Interviewer: The target is a phage head-tail adapter protein: MIAGRMKYKLALLMPSTIENDFGEAKTTYEQTRIVNAERVKNNGRRSEEVGEHFPDYNAEFNIRDAHPVDENWRVQQLGGHLYTVTNIIPNIDKGMKTLICERVNE

The starting nanobody, numbered sequentially, is: EVQLVESGGGLVQPGGSLTLSCAASGFTFRNALMAWYRQAPGKKRELVAAITSIGDAGYMDSVKGRFTISRDNAKNSVYLQMNSLRAEDTAVYYCARDNIATNGKLSWGQGTLVTVSS

Designer: All structures and outcomes here are computed, with a predicted interface score deciding each verdict in place of an experiment.

Interviewer: What do the binder swaps G58D and I100R do?

Designer: G58 grazes target I34, while I100 rests against target L13 and Q31. The variant is about level by the score, so the parent sequence stays. D58 forms a salt bridge with target K9, and R100 trades the isoleucine's packing for a backbone hydrogen bond to target Q76. Gains and losses may cancel.

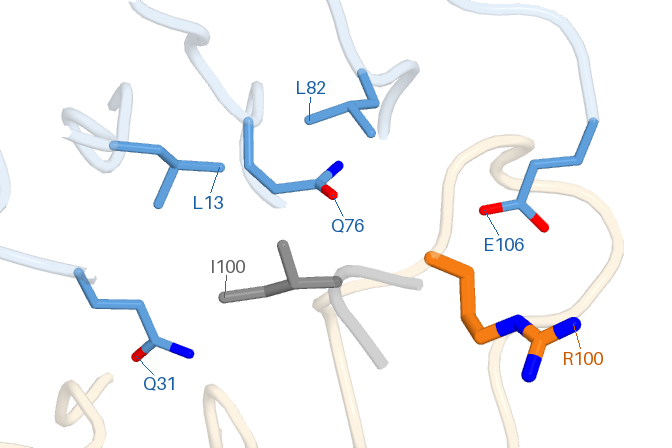
I100R is shown with the old side chain gray, the new one orange, and target residues including L13, Q31 and Q76 blue. These views use one predicted model apiece and draw its polar contacts as dashes; some don't hold up in repeat predictions, and the text doesn't count them.

Interviewer: What about L33H with N99V?

Designer: L33 packs against target L78, and N99 brushes target Q76. The pair is expected to hurt badly. No reliable pose emerges, possibly because polar histidine suits that hydrophobic contact poorly.

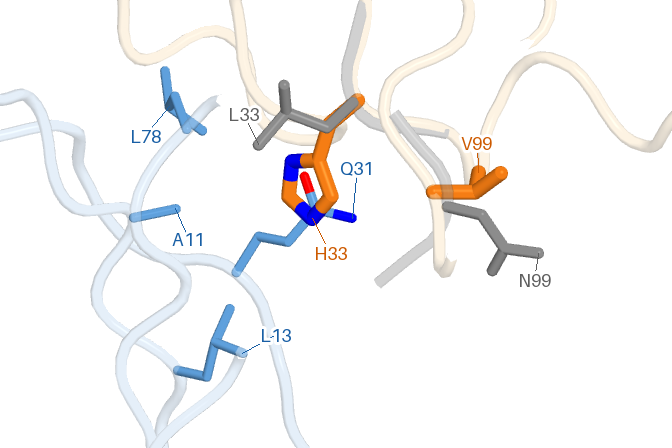
L33H and N99V are laid onto the parent's pose near target Q31 and L78.

Interviewer: And A50W with T52Q?

Designer: A50 lightly touches target I34 and L78; T52 lies against target Q31, R33 and I34. This variant is far inferior by the score. Its placement is uncertain, but tryptophan may be too bulky here.

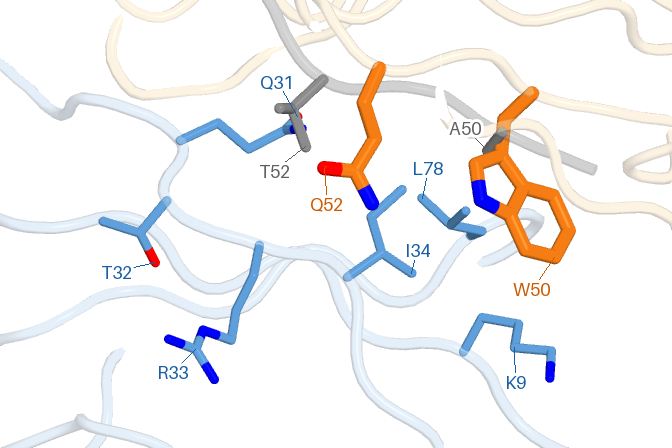
A50W and T52Q appear with target Q31, I34 and L78.

Interviewer: How do L33M and I54H fare?

Designer: L33 meets target L78, and I54 meets target T32. A weaker binder is expected. There is no dependable pose, and either swap could disturb the packing.

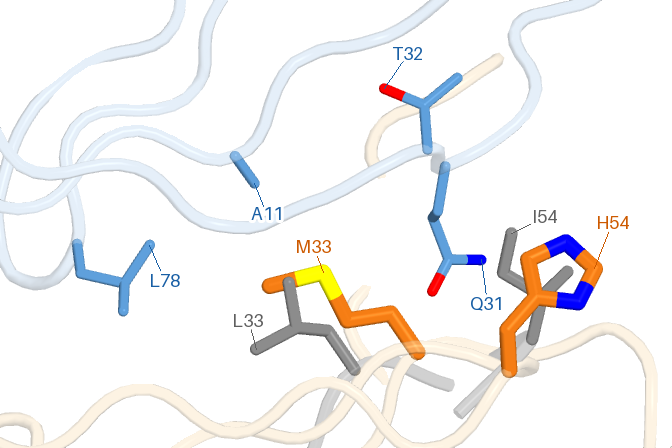
L33M and I54H appear with target T32 and L78.

Interviewer: What of L33F with T52D?

Designer: The leucine contacts target L78, the threonine target Q31, R33 and I34. Replacing both is expected to hurt greatly. The pose is unresolved; a bulky ring or a partly buried charge could be responsible.

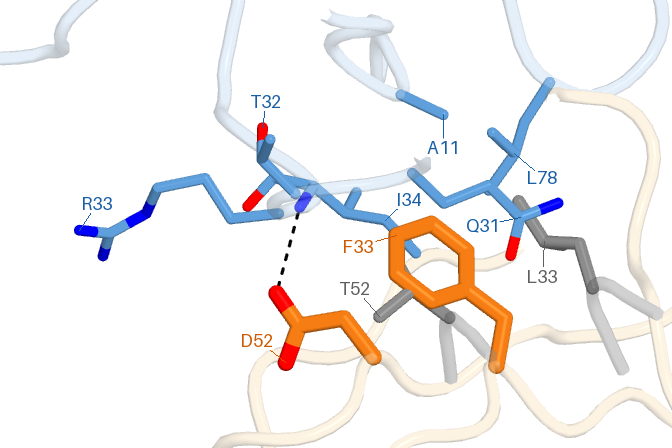
L33F and T52D are shown beside target Q31, I34 and L78.

Interviewer: And T52I with A101E?

Designer: T52 sits on that same target strand, while A101 has no steady partner. This variant is superior by the score and becomes the parent sequence. I52 adds target T32 to its contacts, E101 grazes target R74, and binder A50 settles against target L78. Isoleucine is branched like threonine but larger and nonpolar, so it may cover the strand better, though neither swap is isolated.

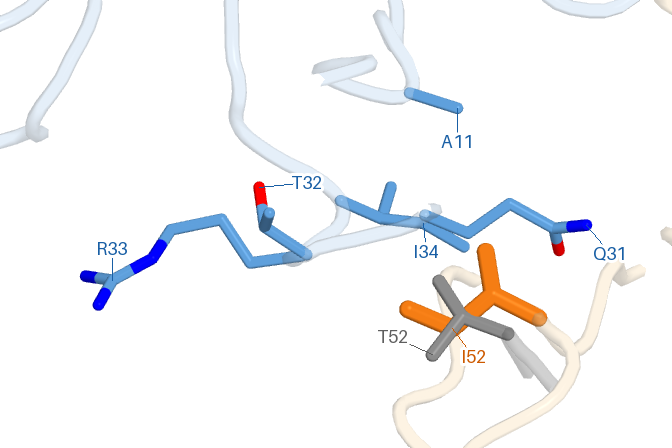
T52I is shown against target Q31 through I34.

Interviewer: What happens with L33H and I52Q?

Designer: L33 touches target L78, and I52 spans target Q31 through I34. The expectation is a much weaker binder. No convincing pose forms, plausibly because two hydrophobic contacts turn polar.

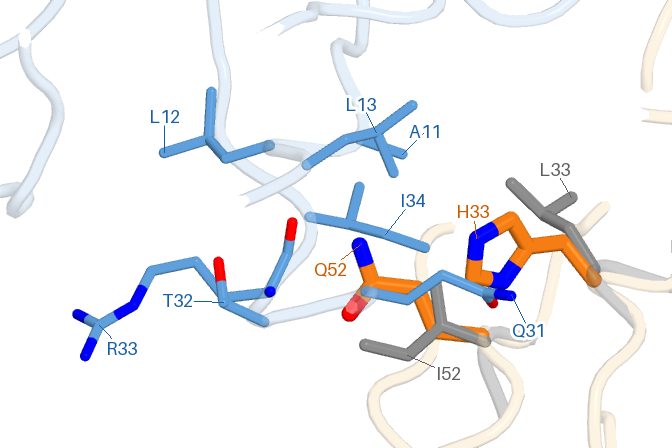
L33H and I52Q are laid onto the parent's pose near target Q31 through I34.

Interviewer: And L33Q with I54H?

Designer: L33 and I54 lean on target L78 and T32, respectively. By the score, the variant is far inferior. Its pose is uncertain, but I54H cost less alongside methionine, hinting that position 33 prefers a nonpolar chain, although the parent sequence differed.

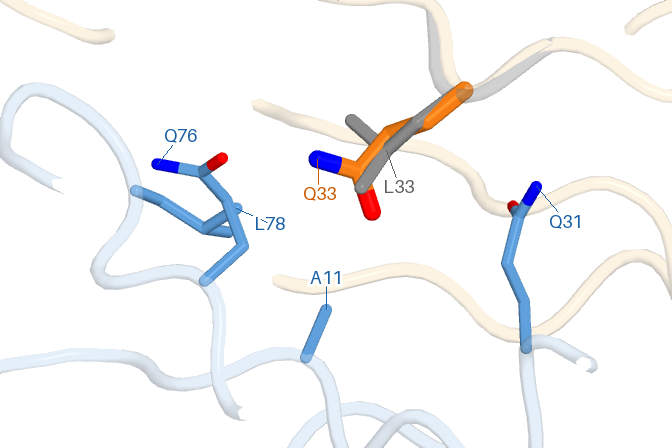
L33Q is laid onto the parent's pose near target Q76 and L78.

Interviewer: What about A32S with I100P?

Designer: A32 skims target Q31; I100 packs against target L13, Q31 and Q76. These swaps are expected to hurt severely. S32 changes little, but P100 only grazes target R74, and binder L33 and Y37 lose target L78 and G79, respectively. Proline may distort the CDR3 loop.

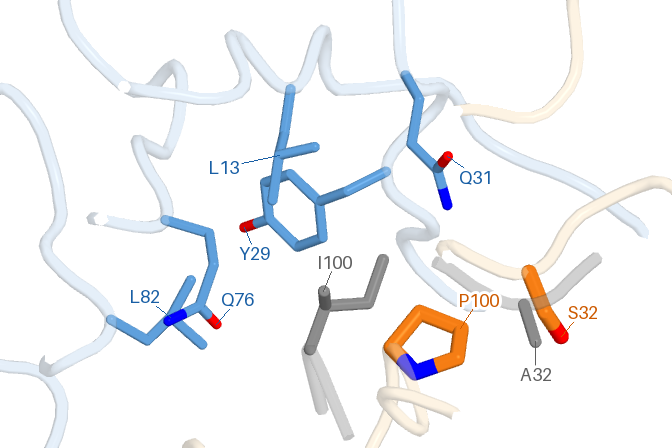
A32S and I100P appear with target L13, Q31 and Q76.

Interviewer: How about I52T with S53R?

Designer: I52 covers target Q31 through I34, and S53 makes a backbone hydrogen bond to target Q31. A far weaker binder is expected. R53 gains a salt bridge to target E30, but T52 loses target T32 and binder A50 leaves target L78. The lost packing may outweigh the charge pair.

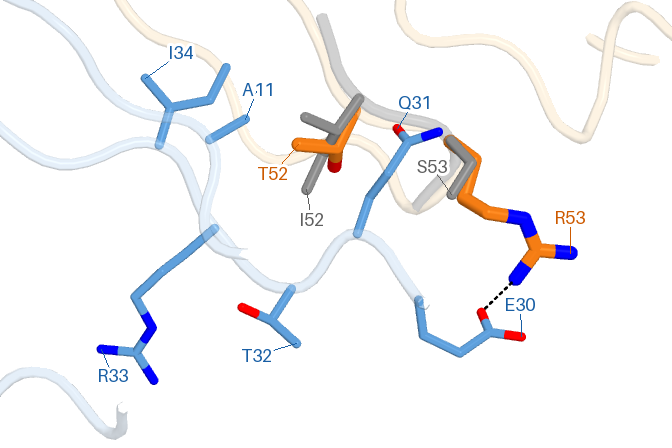
I52T and S53R appear with target E30 through I34.

Interviewer: And D98I with N103T?

Designer: D98 rests on target Q76, while N103 brushes target L82, V104 and E106. The pair is expected to help, and both enter the parent sequence. I98 keeps that contact, T103 packs against target N105 and E106, and binder I100 and E101 gain backbone-mediated hydrogen bonds to target R74 and Y29. CDR3 may seat better, despite some lost packing, including binder L33 trading target L78 for Q76.

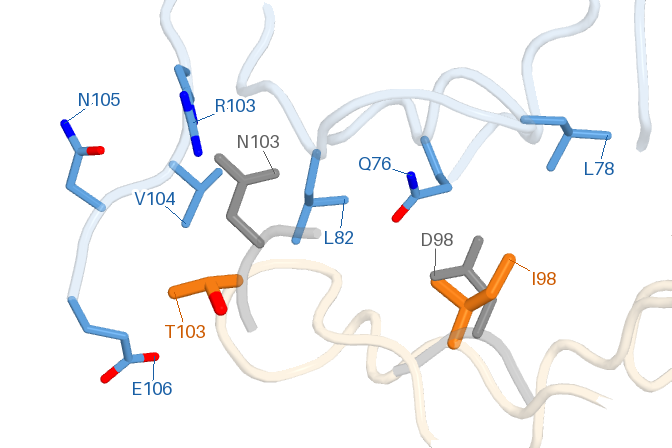
D98I and N103T are shown beside target Q76, N105 and E106.

Interviewer: What do G58L and T103R do?

Designer: G58 scarcely reaches target I34; T103 contacts target N105 and E106. The result is far inferior by the score. Both new side chains touch more of the target, yet binder L33 and A50 lose packing and I100 loses its bond to target R74. Added bulk may shift the binder.

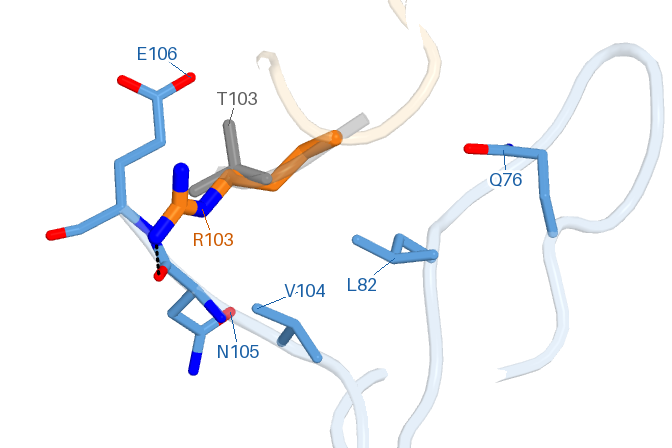
T103R appears with target L82, V104, N105 and E106.

Interviewer: And G58V with I100L?

Designer: G58 is near target I34, and I100 contacts target L13 and Q31, with a backbone bond to R74. This variant is expected to bind much more weakly. V58 meets target K9 and I34, and L100 adds target Q76 but loses the bond. Binder L33 and A50 again lose packing, suggesting that hydrophobic bulk at 58 is disruptive.

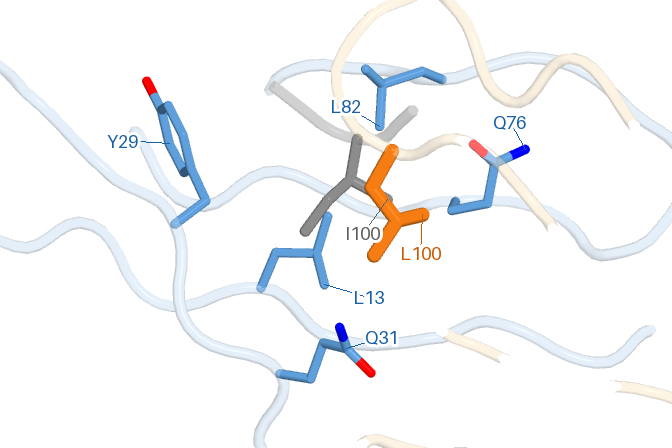
I100L appears with target L13, Q31 and Q76.

Interviewer: What of I52T with E101L?

Designer: I52 spans target Q31 through I34; E101 touches target T28 and hydrogen-bonds with Y29 and R74. The swaps are expected to hurt. T52 retains only target Q31 and I34, and L101 loses both bonds. Either loss could matter, and leucine's side chain cannot accept hydrogen bonds as glutamate's does.

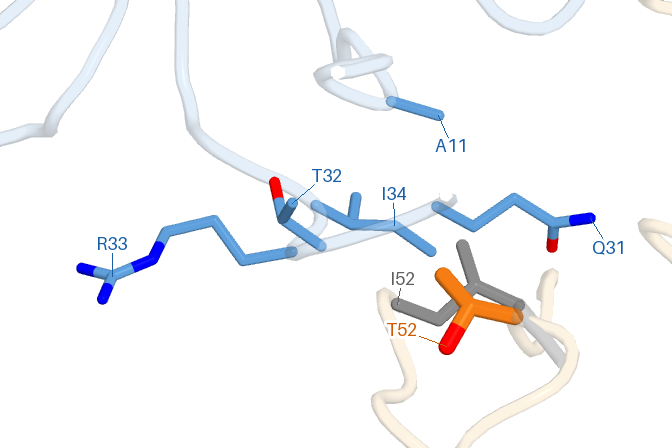
I52T is shown against target Q31 through I34.

Interviewer: How do I98Y and N99D fare?

Designer: I98 lies against target Q76, and N99 skims target L82. Superior by the score, this variant becomes the parent sequence. Y98 adds packing with target L78 and a hydrogen bond to the backbone of target G79, while D99 stays peripheral. Tyrosine's ring and hydroxyl offer a likely explanation, though D99 may contribute.

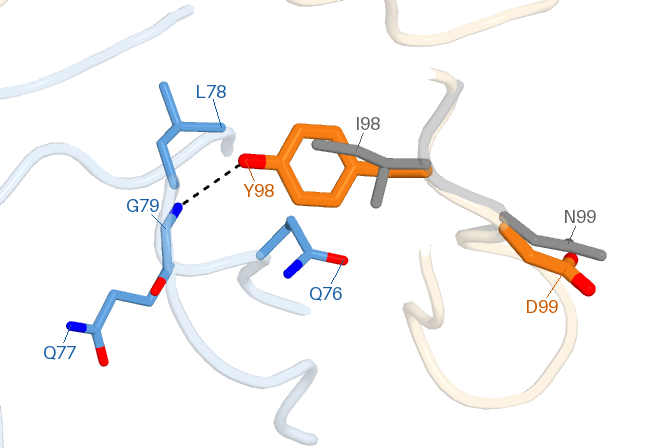
I98Y and N99D appear with target Q76 through G79.

Interviewer: And N31L with D56M?

Designer: N31 has a backbone hydrogen bond to target Q31, and D56 bonds to the backbone of target I34. The score is essentially unchanged, so the parent sequence stays. L31 keeps its bond, while M56 packs against target R33 and I34, perhaps offsetting the bond it loses.

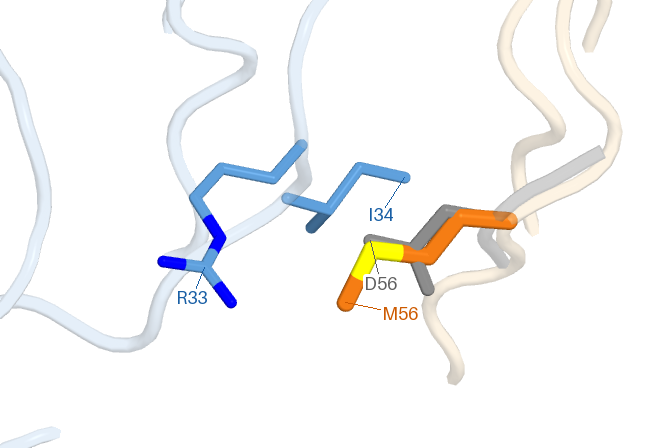
D56M appears with target R33 and I34.

Interviewer: What about I52Y with D56M?

Designer: I52 covers target Q31 through I34, where D56 also bonds. This pair is expected to hurt greatly, and no trustworthy pose emerges. Since D56M was tolerated alongside N31L, an oversized tyrosine is the likelier cause.

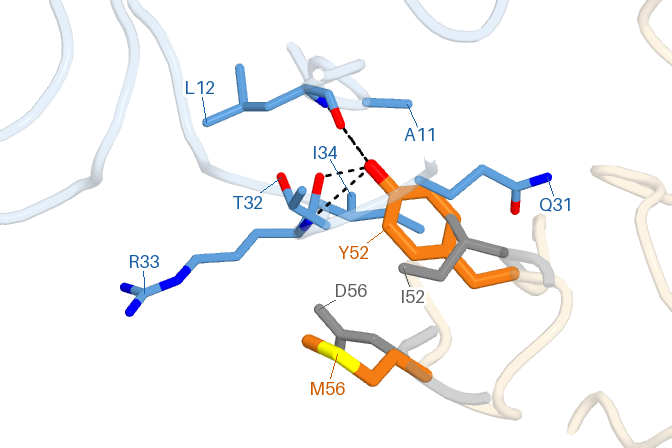
I52Y and D56M are shown beside target Q31 through I34.

Interviewer: Which design comes out best?

Designer: The one carrying T52I, D98Y, N99D, A101E and N103T. It has a confidently predicted interface and is expected to be a far stronger binder than the start: EVQLVESGGGLVQPGGSLTLSCAASGFTFRNALMAWYRQAPGKKRELVAAIISIGDAGYMDSVKGRFTISRDNAKNSVYLQMNSLRAEDTAVYYCARYDIETTGKLSWGQGTLVTVSS

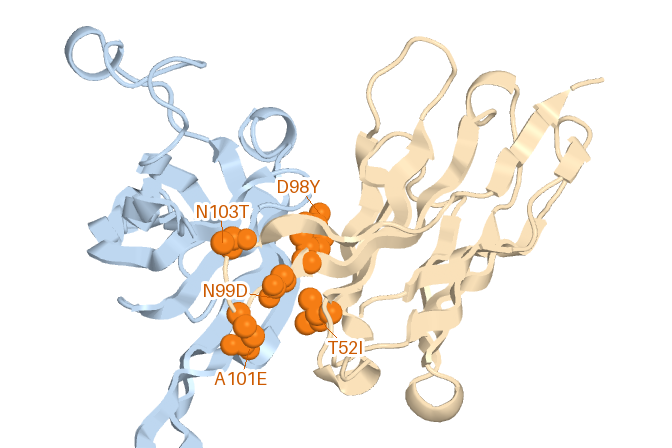
The final complex shows the target pale blue, the binder pale orange, and the changed side chains as orange spheres.

Interviewer: What does this target want from a binder?

Designer: The predictions favor moderately sized nonpolar side chains supported by hydrogen bonds involving the backbone. Binder I52 covers target Q31 through I34, with bonds from binder N31, S53 and D56 alongside. Binder L33, Y37, L47, A50 and Y98 engage target Q76, L78 and G79, the tyrosines supplying both packing and hydrogen bonds. In CDR3, the favored choices also include isoleucine at 100 against target L13 and Q31, glutamate at 101 reaching target Y29, and compact threonine at 103 against target E106.

They disfavor replacing binder L33, polar or aromatic residues at 52, hydrophobic bulk at 50 or 58, and proline at 100. Because the swaps come in pairs, these preferences are inferences. Extra contacts alone do not reliably improve a prediction, especially when existing ones are displaced.